# Editing a minibinder against a Pedobacter Hpt domain

The starting design is a 92-residue minibinder that lays two helices and their connecting loop against a largely helical target, an Hpt domain-containing protein from Pedobacter. Every structure and every change in binding described here is a computed prediction, not a measurement.

Target sequence: MVELEDSMQRPDSHFNFDRMYKYLGNDKESIKEILLMVLDELKLSVQKFEDHIFNGSLQEIKNTAHKLIGTTASVGLEKLCATAKKIEQIKYFDSETLQLLLSKLKTEASLVKKLIKSYLINS

Starting binder: SEEERARQALKIIEILLSMQKMAGDENGPGLSDSLLEKIIEMARRRVKSGKAALREAEEKLEVIREKLAATRAETKEILEILINHVREALAQ

Predicted starting complex, target first:
């Protein structure tokens, strides 16, 4: 038997929607609505990071990361959550480091968007 | 039907509580205010009905919307109380 369960139980998976499926299982419209809301929150968070990095506003960057940790953890976006935690832990404004972390965040968010859209189509 | 909409609202509220729990304990970040507001509104749309108990649930959801500034722990407690009210209404 292929060990497909490893990817669902690992702390750094791309997405883990087990709880949402447990409560909403056959309610595809509610699942879709919630997942689309999460995608909108990801887009807004990226826009806020870009603005705050441009402004050099370290505290607002950390505040944005703090909230993103909650959003991504709540729906099982574990790799996104890990990157947000790294951003929250930055002690000093360093545009080069923050731009690198934002690039990783945008890449993972793009992948998650594709996976969510594929999930909604195949469901 | 009113019962189907109430059951859908209950499921949405339960997932919201699960999402709050996953977002962190009392010292964690919790859900963003924007996401919390949207999911509460999603649940409110489903509980609008003619039954008195469901109307009470709608009123409590509106109170939660108005108190979004409350702490994440207080929001969780209020939502748990709301779940009990909806369950009692469905049991009648």
């Amino acid at each position: 038997m292929v060990e497909l369960e490893d990817s669902m139980q690992r702390p750094d998976s791309h997405f883990n929607f087990d709880r949402m499926y447990k409560y909403l299982g056959n309610d595809k419209e509610s699942i879709k609505e919630i997942l689309l809301m999460v995608l909108d929150e990801l887009k807004l968070s990226v826009q806020k990071f870009e603005d705050h990095i441009f402004n050099g506003s370290l505290q607002e960057i950390k505040n944005t990361a703090h909230k993103l940790i909650g959003t991504t953890a709540s729906v099982g976006l574990e790799k996104l959550c890990a990157t947000a935690k790294k951003i929250e832990q930055i002690k000093y404004f360093d545009s080069e480091t923050l731009q690198l972390l934002l690039s990783k965040l945008k890449t993972e968010a793009s992948l998650v968007k594709k996976l969510i859209k594929s999930y909604l189509i195949n469901s | 039907s009113e019962e189907e909409r109430a059951r859908q609202a209950l499921k949405i509220i339960e997932i919201l509580l699960s999402m709050q729990k996953m977002a962190g304990d009392e010292n964690g970040p919790g859900l963003s205010d924007s996401l919390l507001e949207k999911i509460i509104e999603m649940a409110r749309r489903r509980v609008k009905s003619g039954k008195a108990a469901l109307r009470e649930a709608e009123e409590k959801l509106e109170v939660i919307r108005e108190k979004l500034a409350a702490t994440r722990a207080e929001t969780k407690e209020i939502l748990e109380i709301l779940i009990n009210h909806v369950r009692e209404a469905l049991a009648q």

On the binder's first helix, E14, I15, M19 and M22 cover a patch formed by target R19, M20, Y23, L24, I34 and S74. In the loop, P29 rests on target H66, I69 and G70. The second helix crosses target M37, with polar contacts to target E33 and E41 on either side. Each variant is built from, and compared with, the best design so far, called the template.

## Along the two helices

Is M22G/R46Y predicted to help or hurt? It hurts, and the binder can no longer be placed reliably. Binder M22 lay against target R19 and S74, while R46 bonded to target S30 and E33. Glycine removes the first side chain and tyrosine removes the second's charge, so either could be responsible.

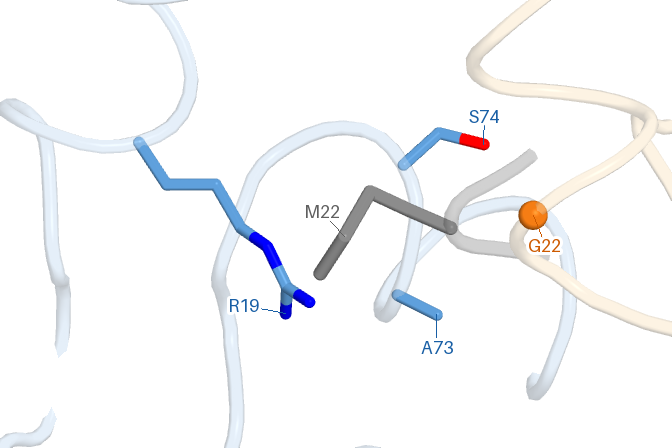
Binder M22G, with the old side chain in gray and the new residue in orange, beside target R19, A73 and S74 in blue. In every panel, a dashed line is a polar contact in that particular model; only those that persist from model to model count as bonds in the text.

Does Q8K strengthen or weaken the modelled complex? It strengthens it greatly. On the first helix, Q8 only grazed target D27, an acidic loop residue. Lysine brings a positive charge and forms a salt bridge there, the likeliest source of the gain. Q8K enters the template.

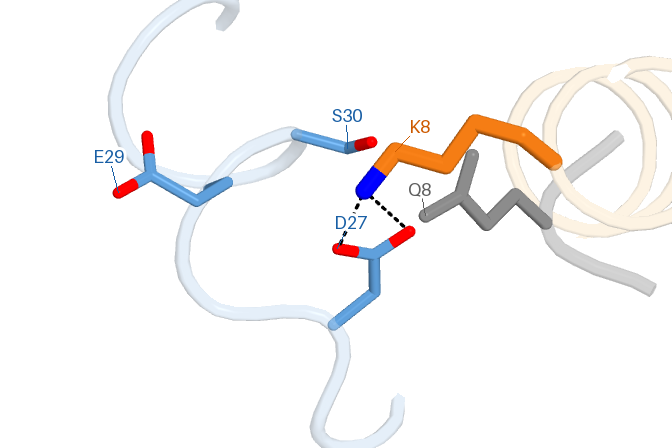
Binder Q8K near target D27, E29 and S30.

Is the binder expected to bind better with I15F? No, about the same. The ring keeps isoleucine's contact with target I34 and trades target L24 for M20 and Y23. The pose shifts, and binder S18 loses its hydrogen bond to the backbone of target Y23. Gains and losses may cancel, and the template keeps I15.

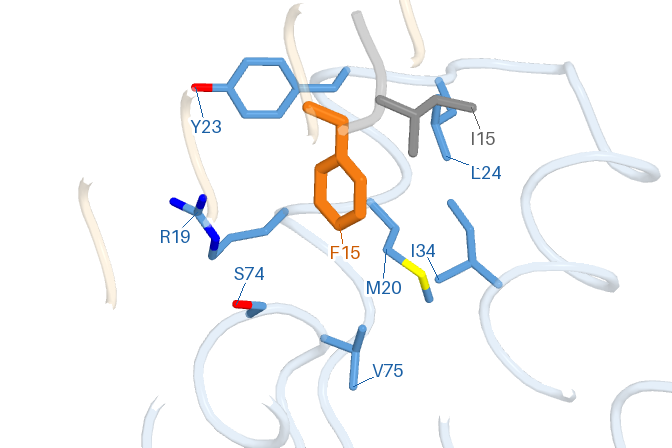
Binder I15F among target M20, Y23, L24 and I34.

Is M19S/A43V harmful or helpful in the prediction? Very harmful, apparently, with no dependable pose. Binder M19 nestled among target L24, I34 and S74, whereas A43 had no consistent contact. A small, polar serine probably leaves that largely greasy patch unfilled, though the valine may contribute.

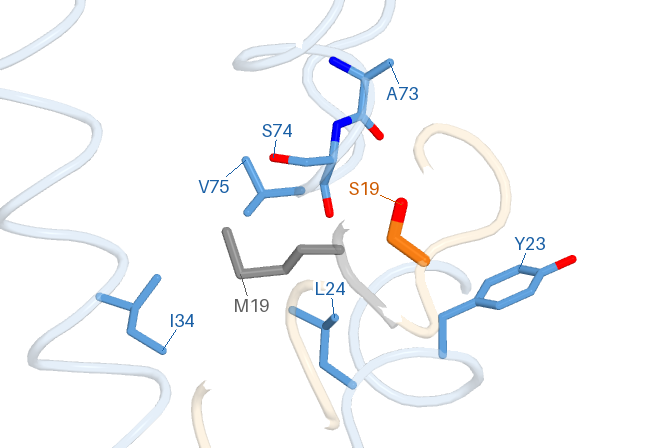
Binder M19S, overlaid on the template's pose, near target L24, I34 and S74.

Does predicted binding go down after A23H/D33W/L35T? Yes, steeply, and the binder's position becomes uncertain. Binder A23 sat against target G70, L35 lay on target M37, V38 and E41, and D33 had no regular partner. Histidine may crowd the first site and threonine may underfill the second, but the three edits cannot be separated.

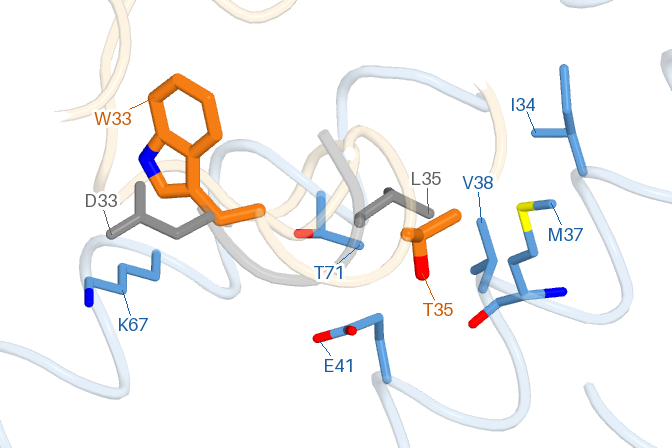
Binder L35T and D33W, overlaid on the template's pose, with target M37, V38, E41 and K67.

Can E26D/L35I improve the computed affinity? No, it drops sharply, and no clear pose emerges. Binder E26, in the loop, had no lasting contact, which casts suspicion on L35 and its seat on target M37, V38 and E41. Isoleucine is just as hydrophobic, so shape may matter, or the aspartate may disturb the loop.

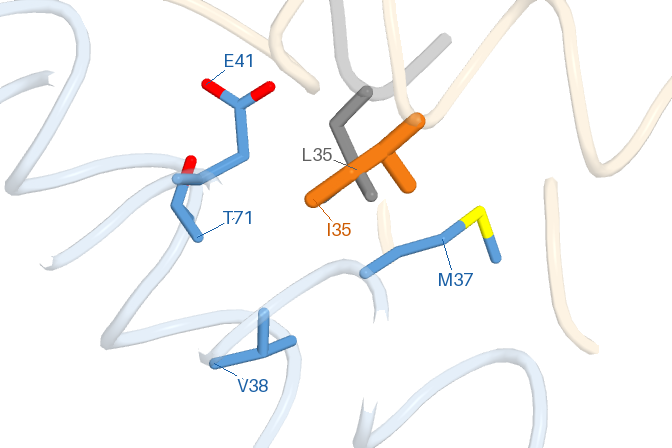
Binder L35I beside target M37, V38, E41 and T71.

Does K11R/M22P/K38W help or hurt predicted binding? It hurts badly, leaving no trustworthy arrangement. Binder K11 only skimmed target D27, but M22 covered target Y23, L24 and S74, and K38 lay along target M37 while pairing with E41. Proline tends to break a helix and tryptophan cannot form a salt bridge, so both are plausible causes.

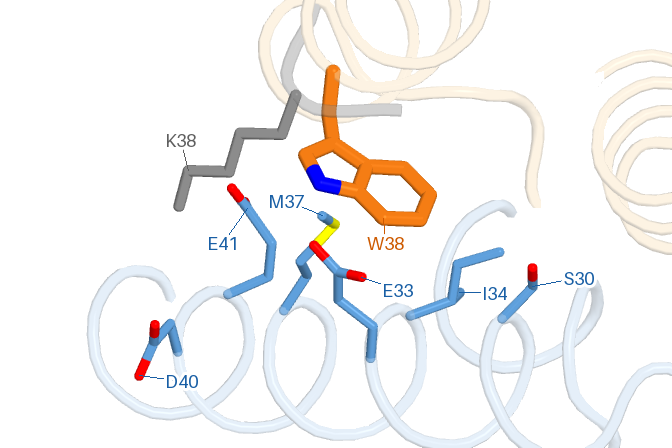
Binder K38W, overlaid on the template's pose, near target M37, D40 and E41.

Is the modelled complex stronger or weaker with S18L/K38M? Much weaker, and its geometry is unresolved. Binder S18 hydrogen-bonded to the backbone of target Y23, and K38 paired with target E41. Neither nonpolar replacement can make those bonds, which suggests that at least one matters here.

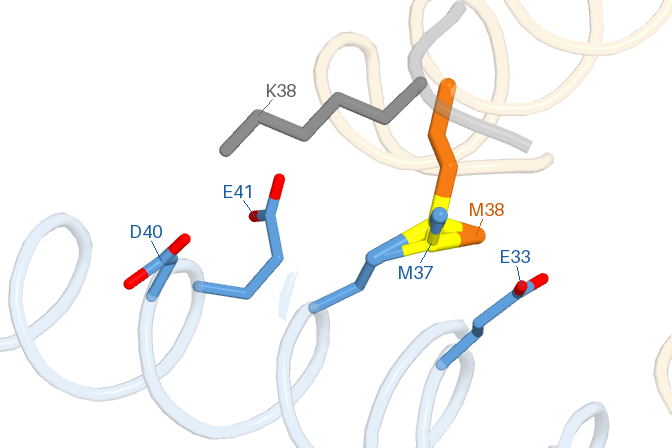
Binder K38M near target E33, M37, D40 and E41.

Should we expect better binding from K8E/A23V/S34A? No, far worse, with no settled pose. Glutamate puts a negative charge where binder K8 paired with target D27, and repulsion would fit the gain from Q8K. However, valine also adds bulk against target G70, and alanine removes a hydrogen bond to target E41.

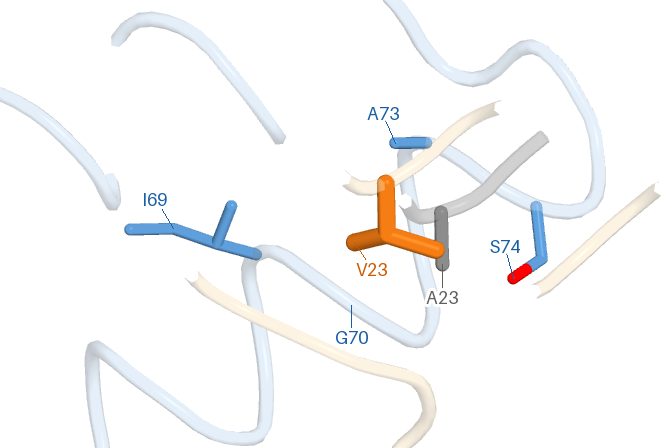
Binder A23V beside target I69, G70, A73 and S74.

## The central patch and its edges

Does I15F/A23M/L68G come out as harmful or helpful? Helpful, by the prediction, and all three edits join the template. Where I15 met target L24 and I34, F15 also reaches R19, M20 and Y23. Binder M23 lies on target A73 and S74, whereas alanine met G70, and the backbone of G68 makes a new hydrogen bond to target K67.

The pose shifts too, bringing binder I12 onto target S30, E33 and I34. Since I15F alone changed little, the gain seems to need at least one of its companions.

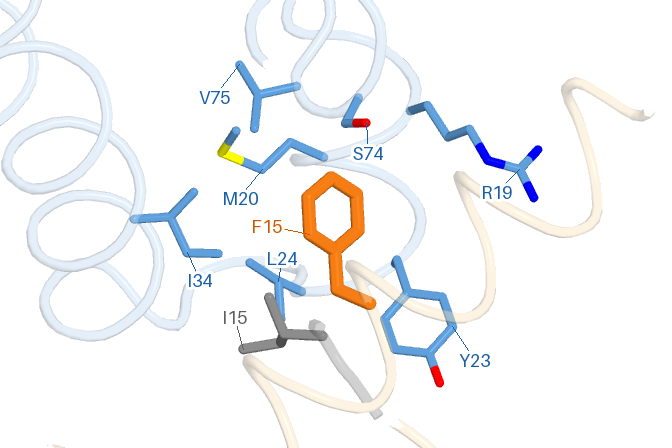
Binder I15F with target R19, M20, Y23, L24 and I34.

After S32K/S34D/K38L, does computed binding fall? Yes, a long way, and the binder finds no convincing position. Both binder serines hydrogen-bonded to target E41, with S32 also contacting target K67 and T71, while K38 rested on target M37. The edits put lysine near K67 and aspartate near E41, so like charges may repel at both spots.

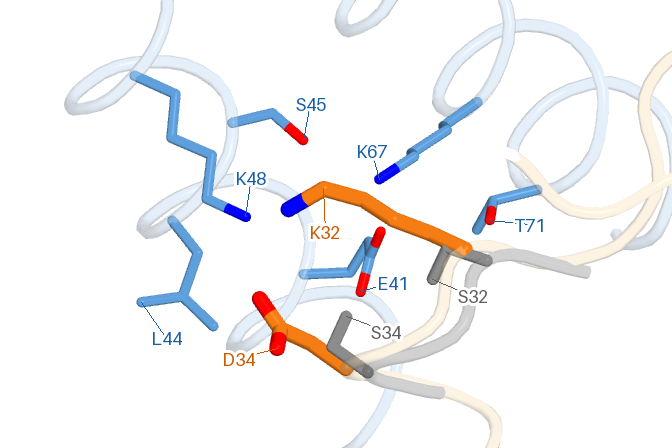
Binder S32K and S34D near target E41, K67 and T71.

Does K11T/E14F/G30Y raise the expected affinity? No, it lowers it. Binder Y30 reaches target H66 and K67, where glycine made only glancing contact. But T11 gives up lysine's salt bridge to target D27, and F14 does not keep glutamate's contact with target Y23. These first-helix losses may outweigh anything the loop gains.

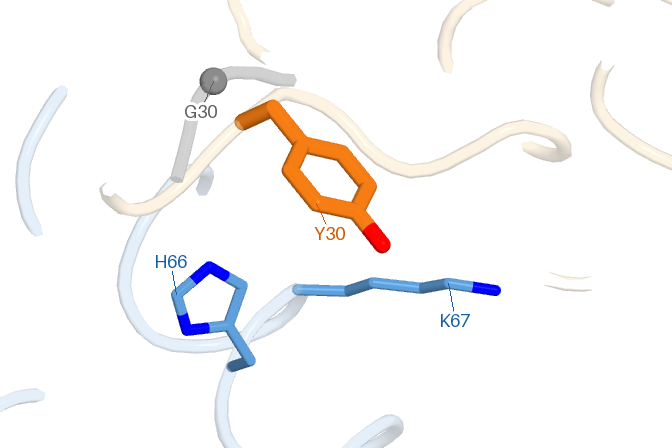
Binder G30Y beside target H66 and K67.

Does F15Y/S18E/G30M help or hurt in the model? It hurts. Binder Y15 adds a hydrogen bond to the backbone of target S74 but loses R19, and E18 stays on target Y23. M30 meets target H66 and K67, while binder P29 loses H66 and S32 loses its backbone bond to target T71. A side chain at position 30 may unsettle the loop.

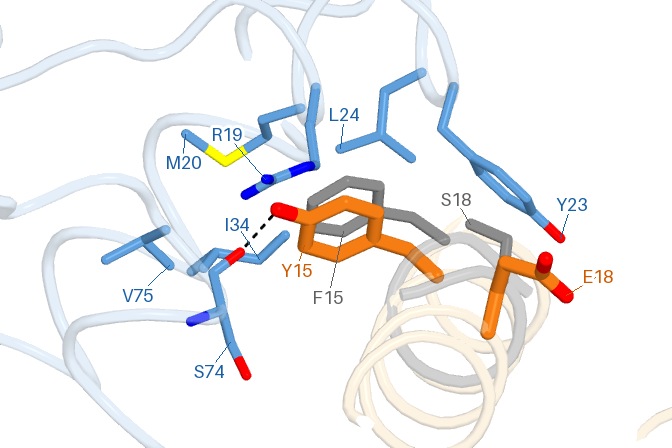
Binder F15Y and S18E with target R19, Y23, L24 and S74.

Will K11V/F15W/M23R strengthen or weaken the predicted complex? It weakens it. Binder R23 gains a salt bridge to target E78 and a hydrogen bond to the backbone of A73. Meanwhile V11 swaps the bridge to target D27 for contact with Y23 and L24, and W15 reaches target V75 but leaves R19 and I34. The new bonds apparently do not repay the losses.

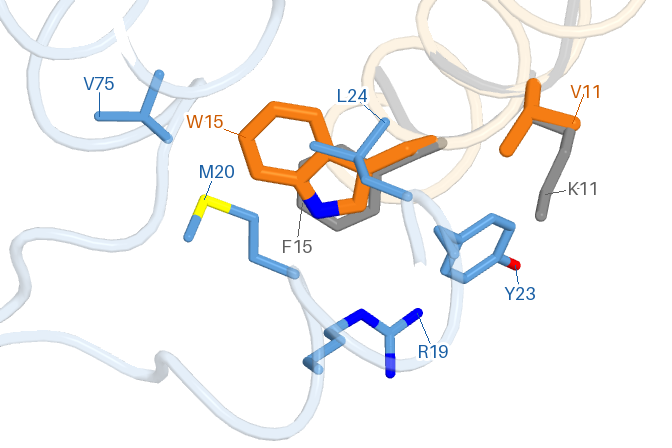
Binder F15W and K11V near target R19, Y23, L24 and V75, with the template overlaid on the new pose.

## The loop and the second helix

Is predicted binding better with G30F? No, worse. Glycine lay lightly against target K67, G70 and T71, and the ring merely brushes G70. Binder P29 slips off G70, and S32 again loses its backbone bond to target T71. This single edit suggests that the loop benefits from glycine's small size or flexibility.

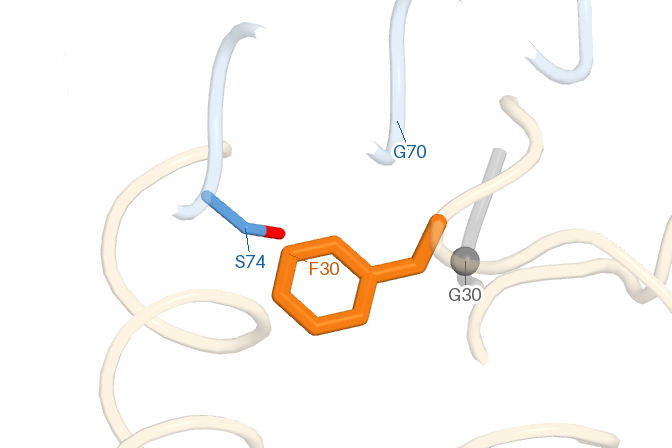
Binder G30F near target G70 and S74.

Is P29F harmful or helpful to modelled binding? Neither, apparently. Phenylalanine keeps proline's contacts with target H66 and I69 and lets go of G70. The ring seems a tolerable substitute, but the template retains proline.

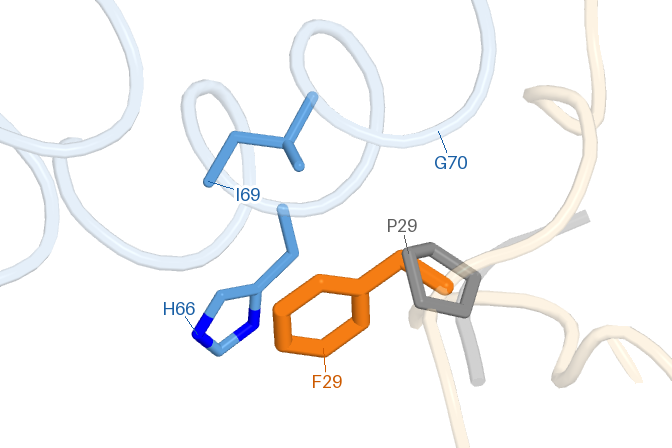
Binder P29F beside target H66, I69 and G70.

Does expected binding decline with L35V/I39M? No, it rises, and both second-helix edits pass into the template. Binder V35 sits on target M37 as leucine did, and M39, like isoleucine, hardly reaches it. Elsewhere, binder K8 gains contact with target E29 and S34 loses its bond to target E41. These small changes do not explain the improvement.

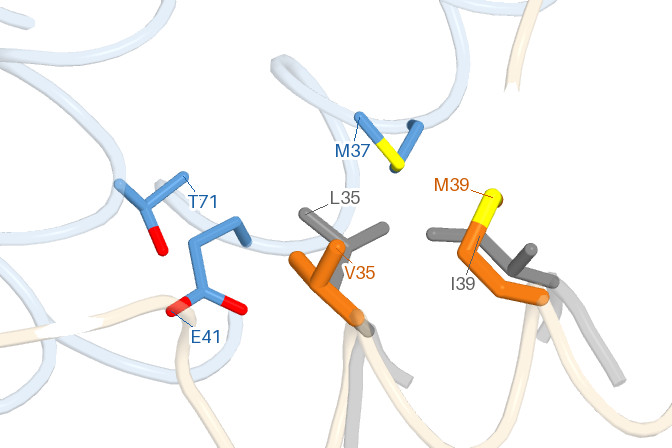
Binder L35V and I39M near target M37, E41 and T71.

Would P29L improve the predicted affinity? No, it falls sharply. Leucine holds target H66 and I69 and loses G70, just as phenylalanine did without harm. Binder K38 also leaves target D40, while K8 gains a salt bridge to target E29. The contacts offer no clear reason for so large a drop.

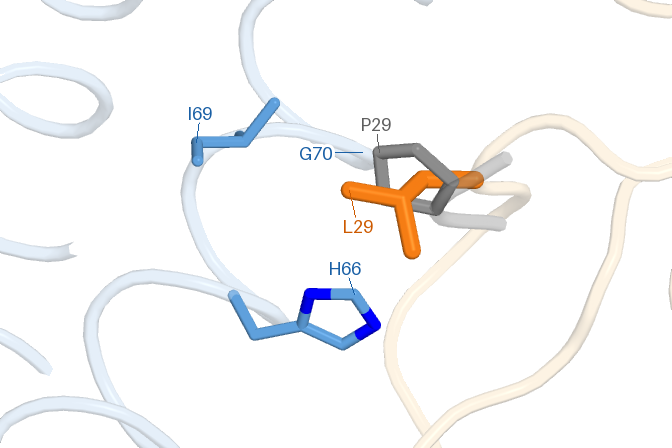
Binder P29L beside target H66, I69 and G70.

Does M19D/P29F/M39F help or hurt computed binding? It hurts greatly. Binder D19 makes a salt bridge to target R19 and a hydrogen bond to S74, where methionine simply lay against both. F29 trades target G70 for E88, and F39 settles onto target M37, but binder M23 loses target S74 and S32 loses its bond to target T71. P29F was neutral on the previous template, so one suspect is the cost of burying aspartate's charge, though M39F is never tested alone.

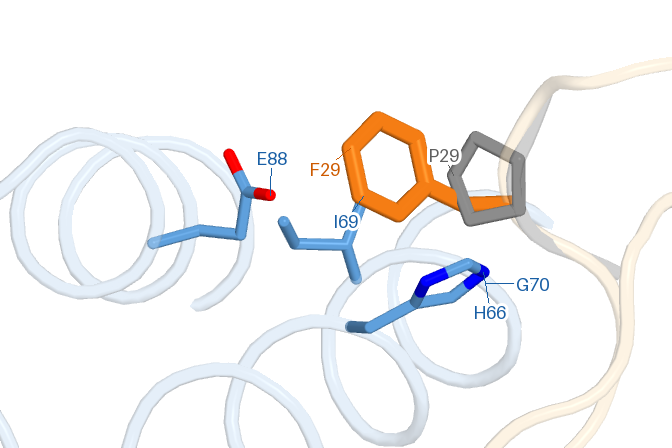
Binder P29F with target H66, I69, G70 and E88.

## The whole interface

The best design carries Q8K/I15F/A23M/L35V/I39M/L68G. It is predicted to bind far better than the start, and its interface is modelled with confidence.

Final binder: SEEERARKALKIIEFLLSMQKMMGDENGPGLSDSVLEKMIEMARRRVKSGKAALREAEEKLEVIREKGAATRAETKEILEILINHVREALAQ

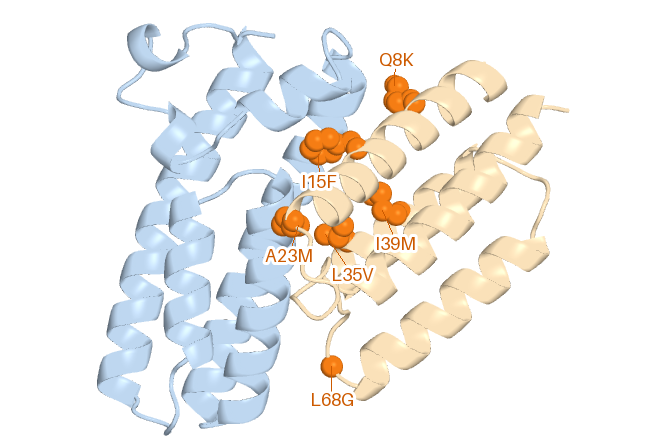
The final complex, with the target in pale blue, the binder in pale orange and the side chains that differ from the start as orange spheres.

The predictions favor a hydrophobic face on the binder's first helix. I12, F15, M19, M22 and M23 together cover target R19, M20, Y23, I34, A73 and S74, with phenylalanine at 15 paying off only alongside other edits. Beside that face, they favor lysines at binder positions 8 and 11, near the target's acidic D27 and E29. Q8K is the one gain traceable to a single edit.

In the binder's loop, they favor proline or phenylalanine at 29 against target H66 and I69, glycine at 30, and serine at 32 to bond with target E41 and T71. On the second helix, nonpolar V35 and the long side chain of K38 cover target M37, while binder D33 and R46 pair with target K67 and E33, respectively.

The clearest edits to avoid are G30F and P29L, each unfavorable alone. With less certainty, because these edits came in groups, the predictions also discourage small polar or acidic residues at binder position 19, glycine or proline at 22, replacing the lysine at 11 or 38, and placing like charges face to face. They give little reward to new contacts won at the expense of established ones.